User: A loop tryptophan stands out at this site on a metal-dependent HD superfamily phosphohydrolase from Spartinivicinus. How does a 91-residue minibinder fit around it?

Target: MNNNLLDNYWLSYIQPSHAKHTLVVKQILKKLARQYRQPWRYYHTLNHIEQMLLLFQQYESSISSPPTVFFSICFHDYYYLPWRKNNEKRSATKAIKELHKLHLGSLSHDVEQIILATEKHLPIADQFSTNKTDAELLLDFDLAILGSQWKNYLHYCQQIRKEYWFVPKNKYQTGRKKILTAFLKREQLYFSEPFFTQLEQQARKNIQREIQLLS

Starting binder: MLTFAERQARAIAREFRRLRRQVDRLFREADRRERRNPEPPPDFSGASLSQLPYVLWPDPQLDRDVDRVGDAFYDFLERAWDAAEREARRR

Here is the predicted structure of the unmutated complex.
């Protein structure tokens, strides 16, 4: 962990107040990384976090509050059991607690709101309590895989199928097809200009192609 | 002779296999309940890409059961983390 993008940003945004706090900061990061190494995670791993952090780095100058977006990335899938609802709410609650221990409690409300938004990736309301642009960028980072080249999209689909091992093949195919069909009815999948312009058309093509394979 | 780390990895693997069996049983039971009392088709308009079971089994008993099993499993992982931290400090 010491030479990756996650570690570098983590240490850059946290100001340890004393030696014991330095240990708390390192222990929280170590525990966070362990969550993303759990054996039922095939897509929702450290690689997913690192891919989002590459996008974060690319668009950092467009972000009003880089620490807010960074910690939202880190914690948004902290809890992930595919058979359980409210993973995002549980992850947001954990983020609030850990941010207070990191002396970053001032970020906790905005991080909570962004993590909750990752459940459904629906349009951000104008009265959103955090910066709307920051939230939209994080949602687009999270769904960027949908607009990837077909080979990468297919690999993602295979990883997700493995995470849903407990769903029989026929139910998985039927349910996934229904969810993807509903996604195609949305006015847009991506909310930020660069992501909409560059990825929207490819994402819709990928989803349509997956629906054909599920049939 | 297994190291501490190897013993812990085996214990986590065993607990995860137990969890898989519990999840399988709970979903089979939910599937039987659905067949006896079919629910109306769910609304997919706001469905999550990563929460497929909610749209296939809208079943409050299943929700409660998987929450209990999930909480117990995360409690196990917390204890495993604490044990690993104690071992590292004794070094």

Reply: Every structure and binding outcome here is computed, not measured. That tryptophan, the target's Trp83, meets the binder's Leu19, Val23, Phe27 and Val66. Substitutions always refer to the binder, and their contact partners to the target.

User: Would a mutant with Phe44Gln, Leu52Tyr and Glu85Trp bind better or worse than the start?

Reply: Worse, by prediction. In helix 2, Tyr52 keeps Ile179 and gains Arg176 but loses Tyr164, Tyr172 and Gly175, perhaps through bulk. Loop residue Gln44 loses Ile179, and Trp85 in helix 3 gives up the Lys30 salt bridge. The start remains the current lead.

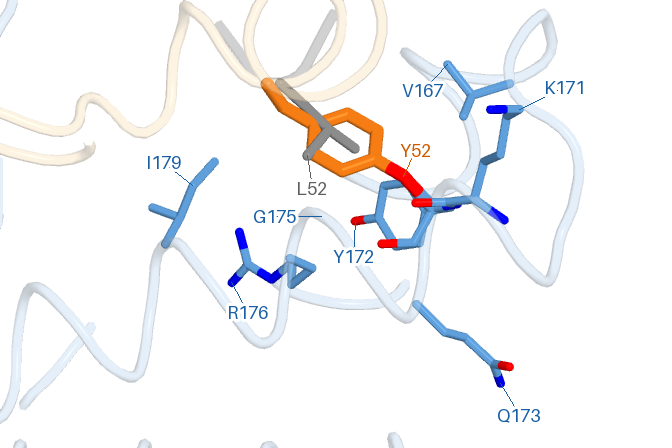
Leu52Tyr near the target's Tyr172, Arg176 and Ile179, with the old side chain gray, the new orange and target residues blue. In every panel, a dashed line is a polar contact in that particular model; some don't hold up in repeat predictions, and the text doesn't count them.

User: Do Gln51Lys, Tyr54Asp and Leu56Lys make the association less stable?

Reply: Yes, far less stable in the model. Loop residue Lys51 pairs with Asp77 and Glu88, but helix 2 suffers: Asp54 loses tyrosine's backbone hydrogen bonds to Arg84, Lys85 and Asn86, and Lys56 moves from Lys171 to Arg84 and Lys85, where repulsion is plausible.

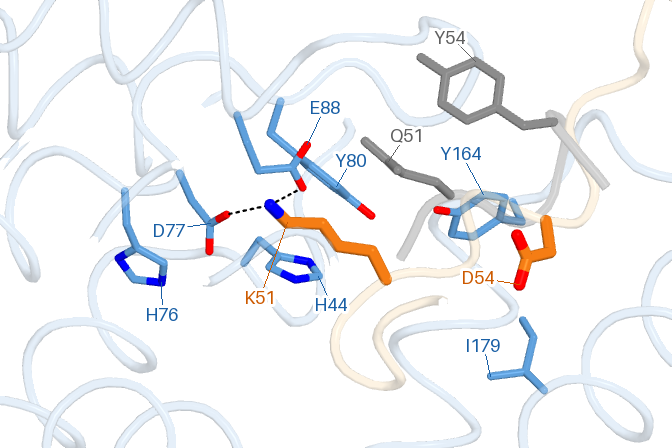
Gln51Lys and Tyr54Asp, the old binder overlaid on the new pose, with the target's His44, Asp77 and Glu88.

User: Which way do Phe27Pro, Leu49Val and Asp63Asn push binding?

Reply: Sharply downward, as predicted. Pro27 loses Trp83 and Phe166 and may distort helix 1. The shorter Val49 in the loop exchanges Leu146 and Phe183 for Ile160, while Asn63 in helix 3 reduces the Lys85 salt bridge to a hydrogen bond.

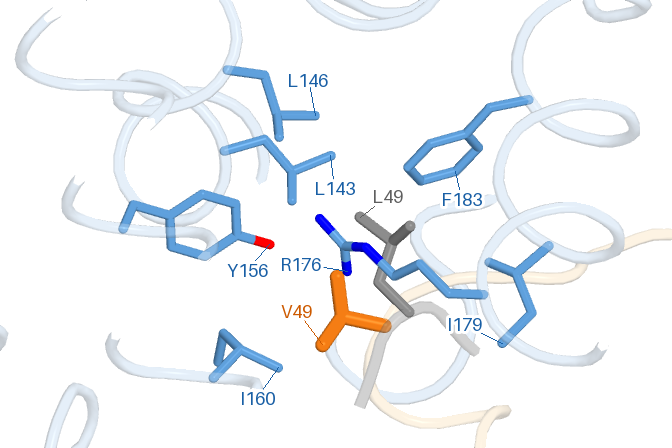
Leu49Val among the target's Leu146, Ile160 and Phe183.

User: Are Gly46Asn, Leu52Ile and Tyr74Glu expected to increase affinity?

Reply: Yes, an increase is expected, and this becomes the current lead. Glu74 in helix 3 stays against Tyr79 and Leu81 and adds salt bridges to Arg84 and Arg90, suiting that positive patch. Ile52 adds Arg176 to leucine's partners, and Asn46 in the loop reaches Leu122. Their separate contributions are unknown.

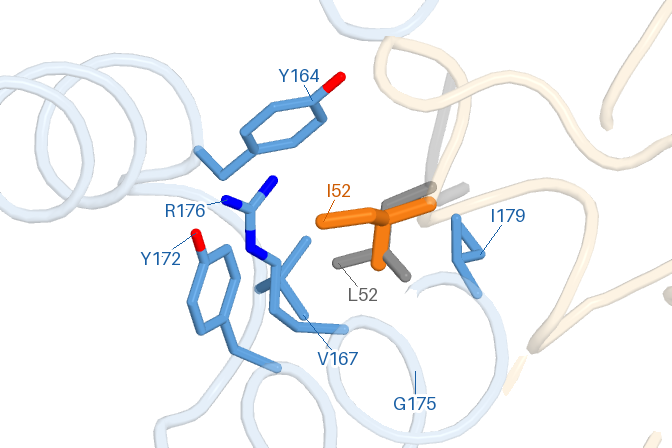
Leu52Ile beside the target's Tyr164, Tyr172, Arg176 and Ile179.

User: I'm considering ordering Phe44Tyr, Ser50Trp and Trp81Ala. Better or worse than the current lead?

Reply: Neither; predicted binding is about the same, so the lead stands. Tyr44 hydrogen-bonds to Lys178, and its loop neighbor Trp50 reaches His44 and His121. Ala81 in helix 3 keeps Arg34 but loses Lys30 and Lys31. Gains and losses may cancel.

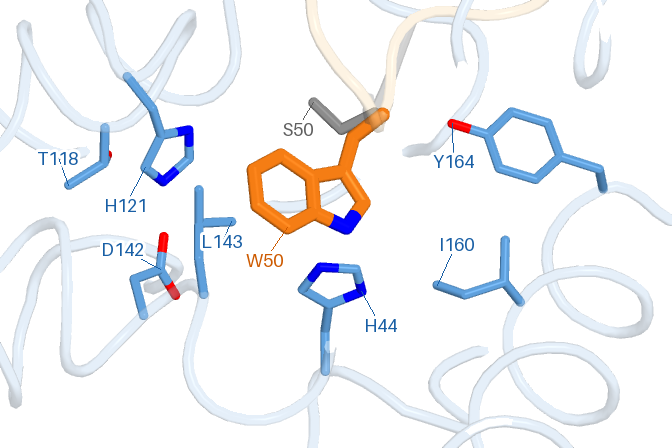
Ser50Trp near the target's His44, His121 and Tyr164.

User: Do Ser48Gly, Tyr54Glu and Trp57Tyr destabilize the complex?

Reply: No, the modelled association becomes more stable, making this the current lead. Tyr57, in the loop after helix 2, loses Val167 but keeps Lys171 and hydrogen-bonds through the backbone to Lys85. Glu54 rests against Lys85, possibly helped by opposite charge, though acidic Glu119 is close. Glu54 and Gly48 both give up hydrogen bonds, so the contacts only partly explain the gain.

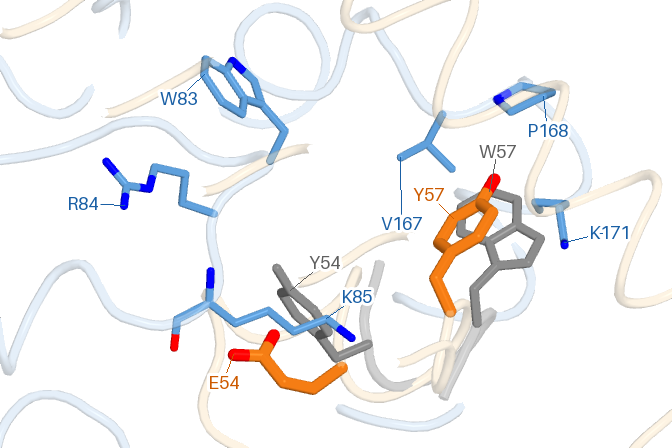
Trp57Tyr and Tyr54Glu with the target's Lys85, Val167 and Lys171.

User: In which direction do Phe16Tyr, Asp24Leu and Trp81Tyr move binding?

Reply: Predicted binding stays put, and so does the lead. In helix 1, Tyr16 keeps Trp40, and Leu24 adds Phe166 to Trp165. Tyr81 retains only Arg34, again suggesting that tryptophan is dispensable there.

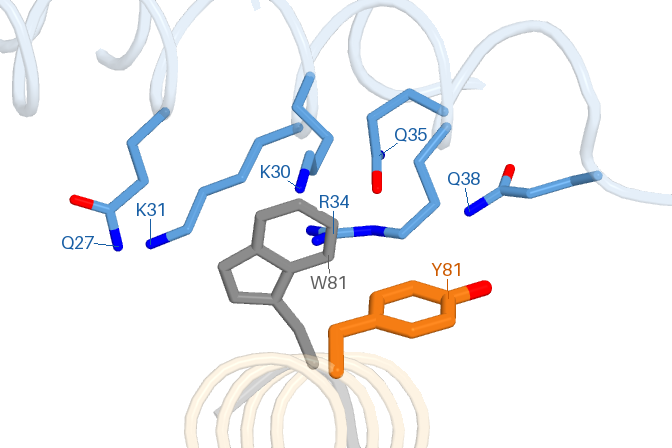
Trp81Tyr near the target's Lys30, Lys31 and Arg34.

User: Should Phe27Trp, Ala47Met and Glu54Arg raise affinity?

Reply: No; a large decrease is expected. Trp27 keeps both aromatic partners, and Met47 keeps the loop's backbone bond to Arg186. Arg54 puts positive charge beside Lys85, a plausible but unproven cause, and the binder's Ile52 loses Tyr164.

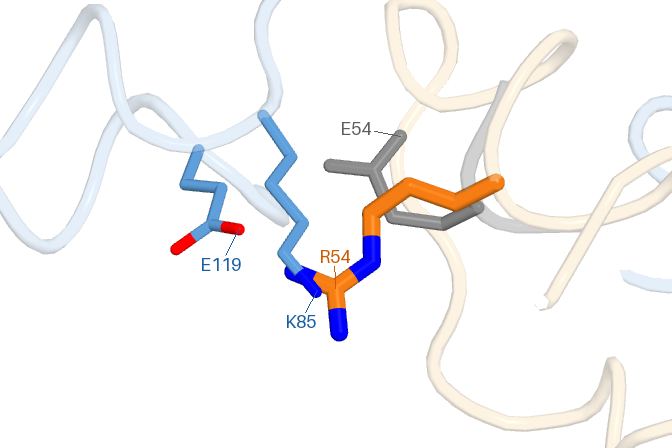
Glu54Arg with the target's Lys85 and Glu119.

User: Would Asp24Ala, Gly48Val and Leu56Met bind better or worse?

Reply: Worse; predicted binding drops. Ala24 only grazes Trp165, while Met56 adds Thr174. Val48 presses against Glu119 and Lys120, and the binder's Gln51 loses both, suggesting crowding in this loop.

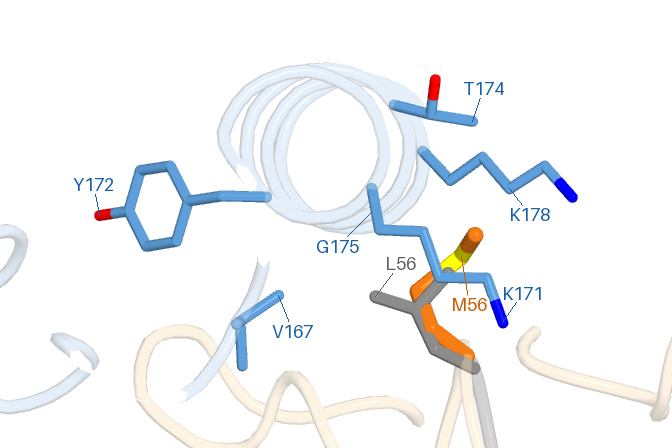
Leu56Met beside the target's Lys171, Thr174 and Gly175.

User: Is the association less stable with Asn46Asp, Asp63Ser and Glu85Met?

Reply: Yes, the prediction is less stable. Asp46 still meets Leu122, but Ser63 only hydrogen-bonds to Lys85, and Met85 leaves Lys30 for Gln27. Losing those salt bridges probably matters.

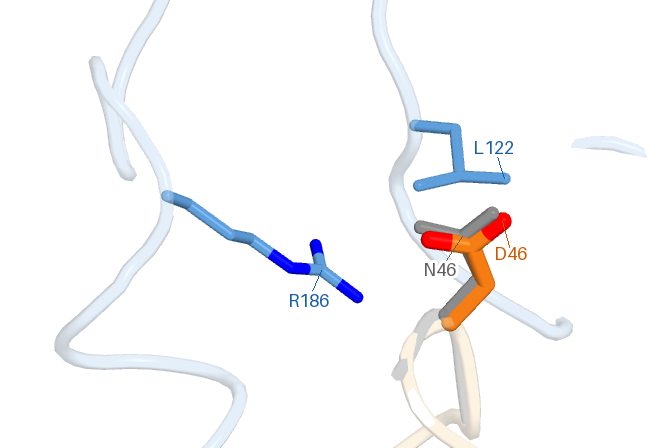
Asn46Asp near the target's Leu122 and Arg186.

User: Where do Phe27Arg, Glu54Asp and Leu77Met push binding?

Reply: Downward, in the prediction. Arg27 hydrogen-bonds to the Phe166 backbone and touches Pro168, but abandons the aromatic packing with Trp83 and Phe166. Met77 in helix 3 slips off Trp40. Asp54 keeps glutamate's neighbors, so lost hydrophobic contact seems the likelier cause.

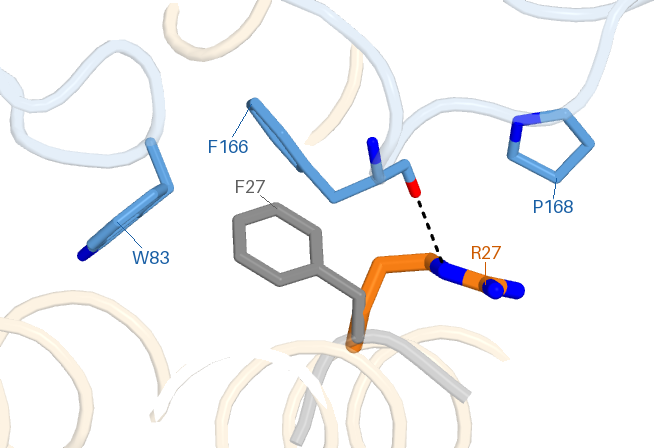
Phe27Arg with the target's Trp83, Phe166 and Pro168.

User: Is higher affinity expected from Ile52Met, Asp63Met and Gly70Pro?

Reply: No; lower affinity is expected, even though Met52 adds Gly175 and Ile179. Met63 cannot form the Lys85 salt bridge, and Pro70, while touching Leu81, may strain helix 3.

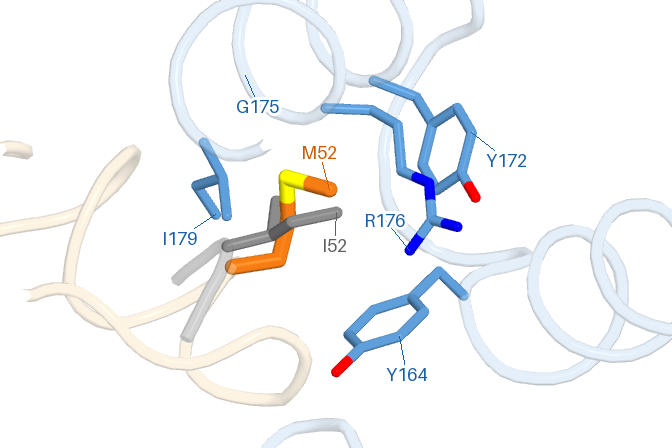
Ile52Met among the target's Tyr164, Tyr172, Gly175 and Ile179.

User: Would Phe27Leu, Leu56Asn and Val69Phe be a better or worse order than the current lead?

Reply: Far worse, as modelled. Leu27 keeps Phe166 but loses Trp83, and polar Asn56 leaves Lys171 and Gly175 for Lys85. Phe69 in helix 3 finds no lasting partner. The binder's Val23 and Asp24 also lose Trp165, suggesting that helix 1 shifts.

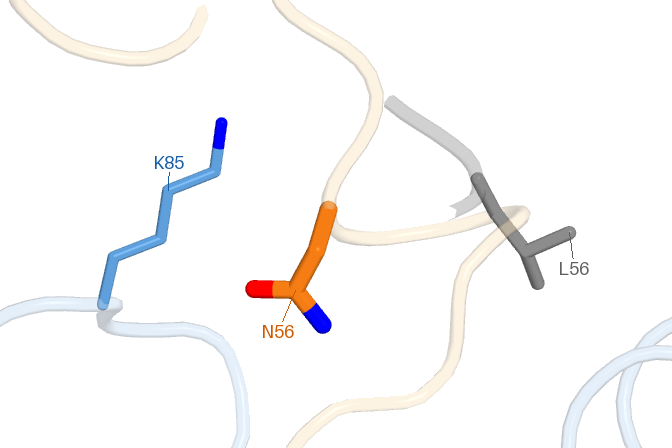
Leu56Asn, the old binder overlaid on the new pose, with the target's Lys85.

User: Do Tyr57Arg, Glu78Phe and Glu85His weaken the association?

Reply: Yes, greatly, by prediction. Arg57 loses Lys85 and Lys171, perhaps repelled by them. In helix 3, Phe78 trades the Lys31 salt bridge for contact with Trp40, and His85 forfeits the bridge to Lys30. Every substitution makes the binder more positive opposite lysines.

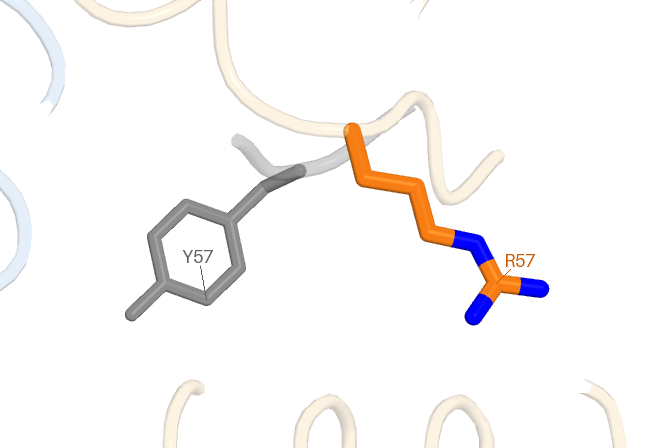
Tyr57Arg, the old binder overlaid on the new pose, with no target residue near enough to draw.

User: Which way do Phe16Leu, Pro53Ile and Asp59Gln move binding?

Reply: Neither way, in the model. Leu16 keeps Trp40, and Ile53 in helix 2 keeps Lys85, Tyr164 and Phe166, so other hydrophobic shapes seem acceptable. Loop residue Gln59 loses only a marginal touch with Lys85.

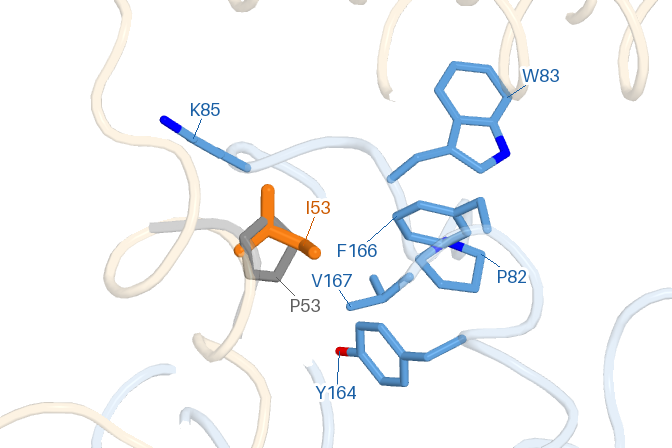
Pro53Ile beside the target's Lys85, Tyr164 and Phe166.

User: Which design comes out best overall?

Reply: The one carrying Gly46Asn, Ser48Gly, Leu52Ile, Tyr54Glu, Trp57Tyr and Tyr74Glu. It is predicted to bind better than the start, with a confidently modelled interface.

Final binder: MLTFAERQARAIAREFRRLRRQVDRLFREADRRERRNPEPPPDFSNAGLSQIPEVLYPDPQLDRDVDRVGDAFEDFLERAWDAAEREARRR

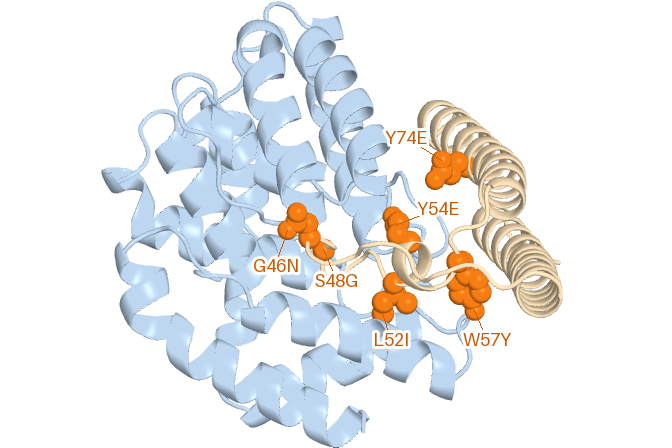
The final complex, target pale blue and binder pale orange, with side chains that differ from the start as orange spheres.

User: What does this target want from a binder?

Reply: The predictions favor hydrophobic packing flanked by acidic side chains, though grouped substitutions make each positional preference an inference.

For packing, they favor Phe27 against the target's Trp83 and Phe166, Leu49 against Leu146 and Phe183, Ile52 against Tyr164 and Tyr172, and Leu56 and Tyr57 against Lys171. For charge, they favor Glu54 and Asp63 by the target's Lys85, Glu74 by Arg84 and Arg90, and Glu78 and Glu85 by Lys31 and Lys30. Binder positions 16, 53 and 81 look more tolerant.

They disfavor positive side chains at binder positions 54, 56 and 57, removing the acids at 63 and 85, crowding position 48, and prolines within helices 1 and 3.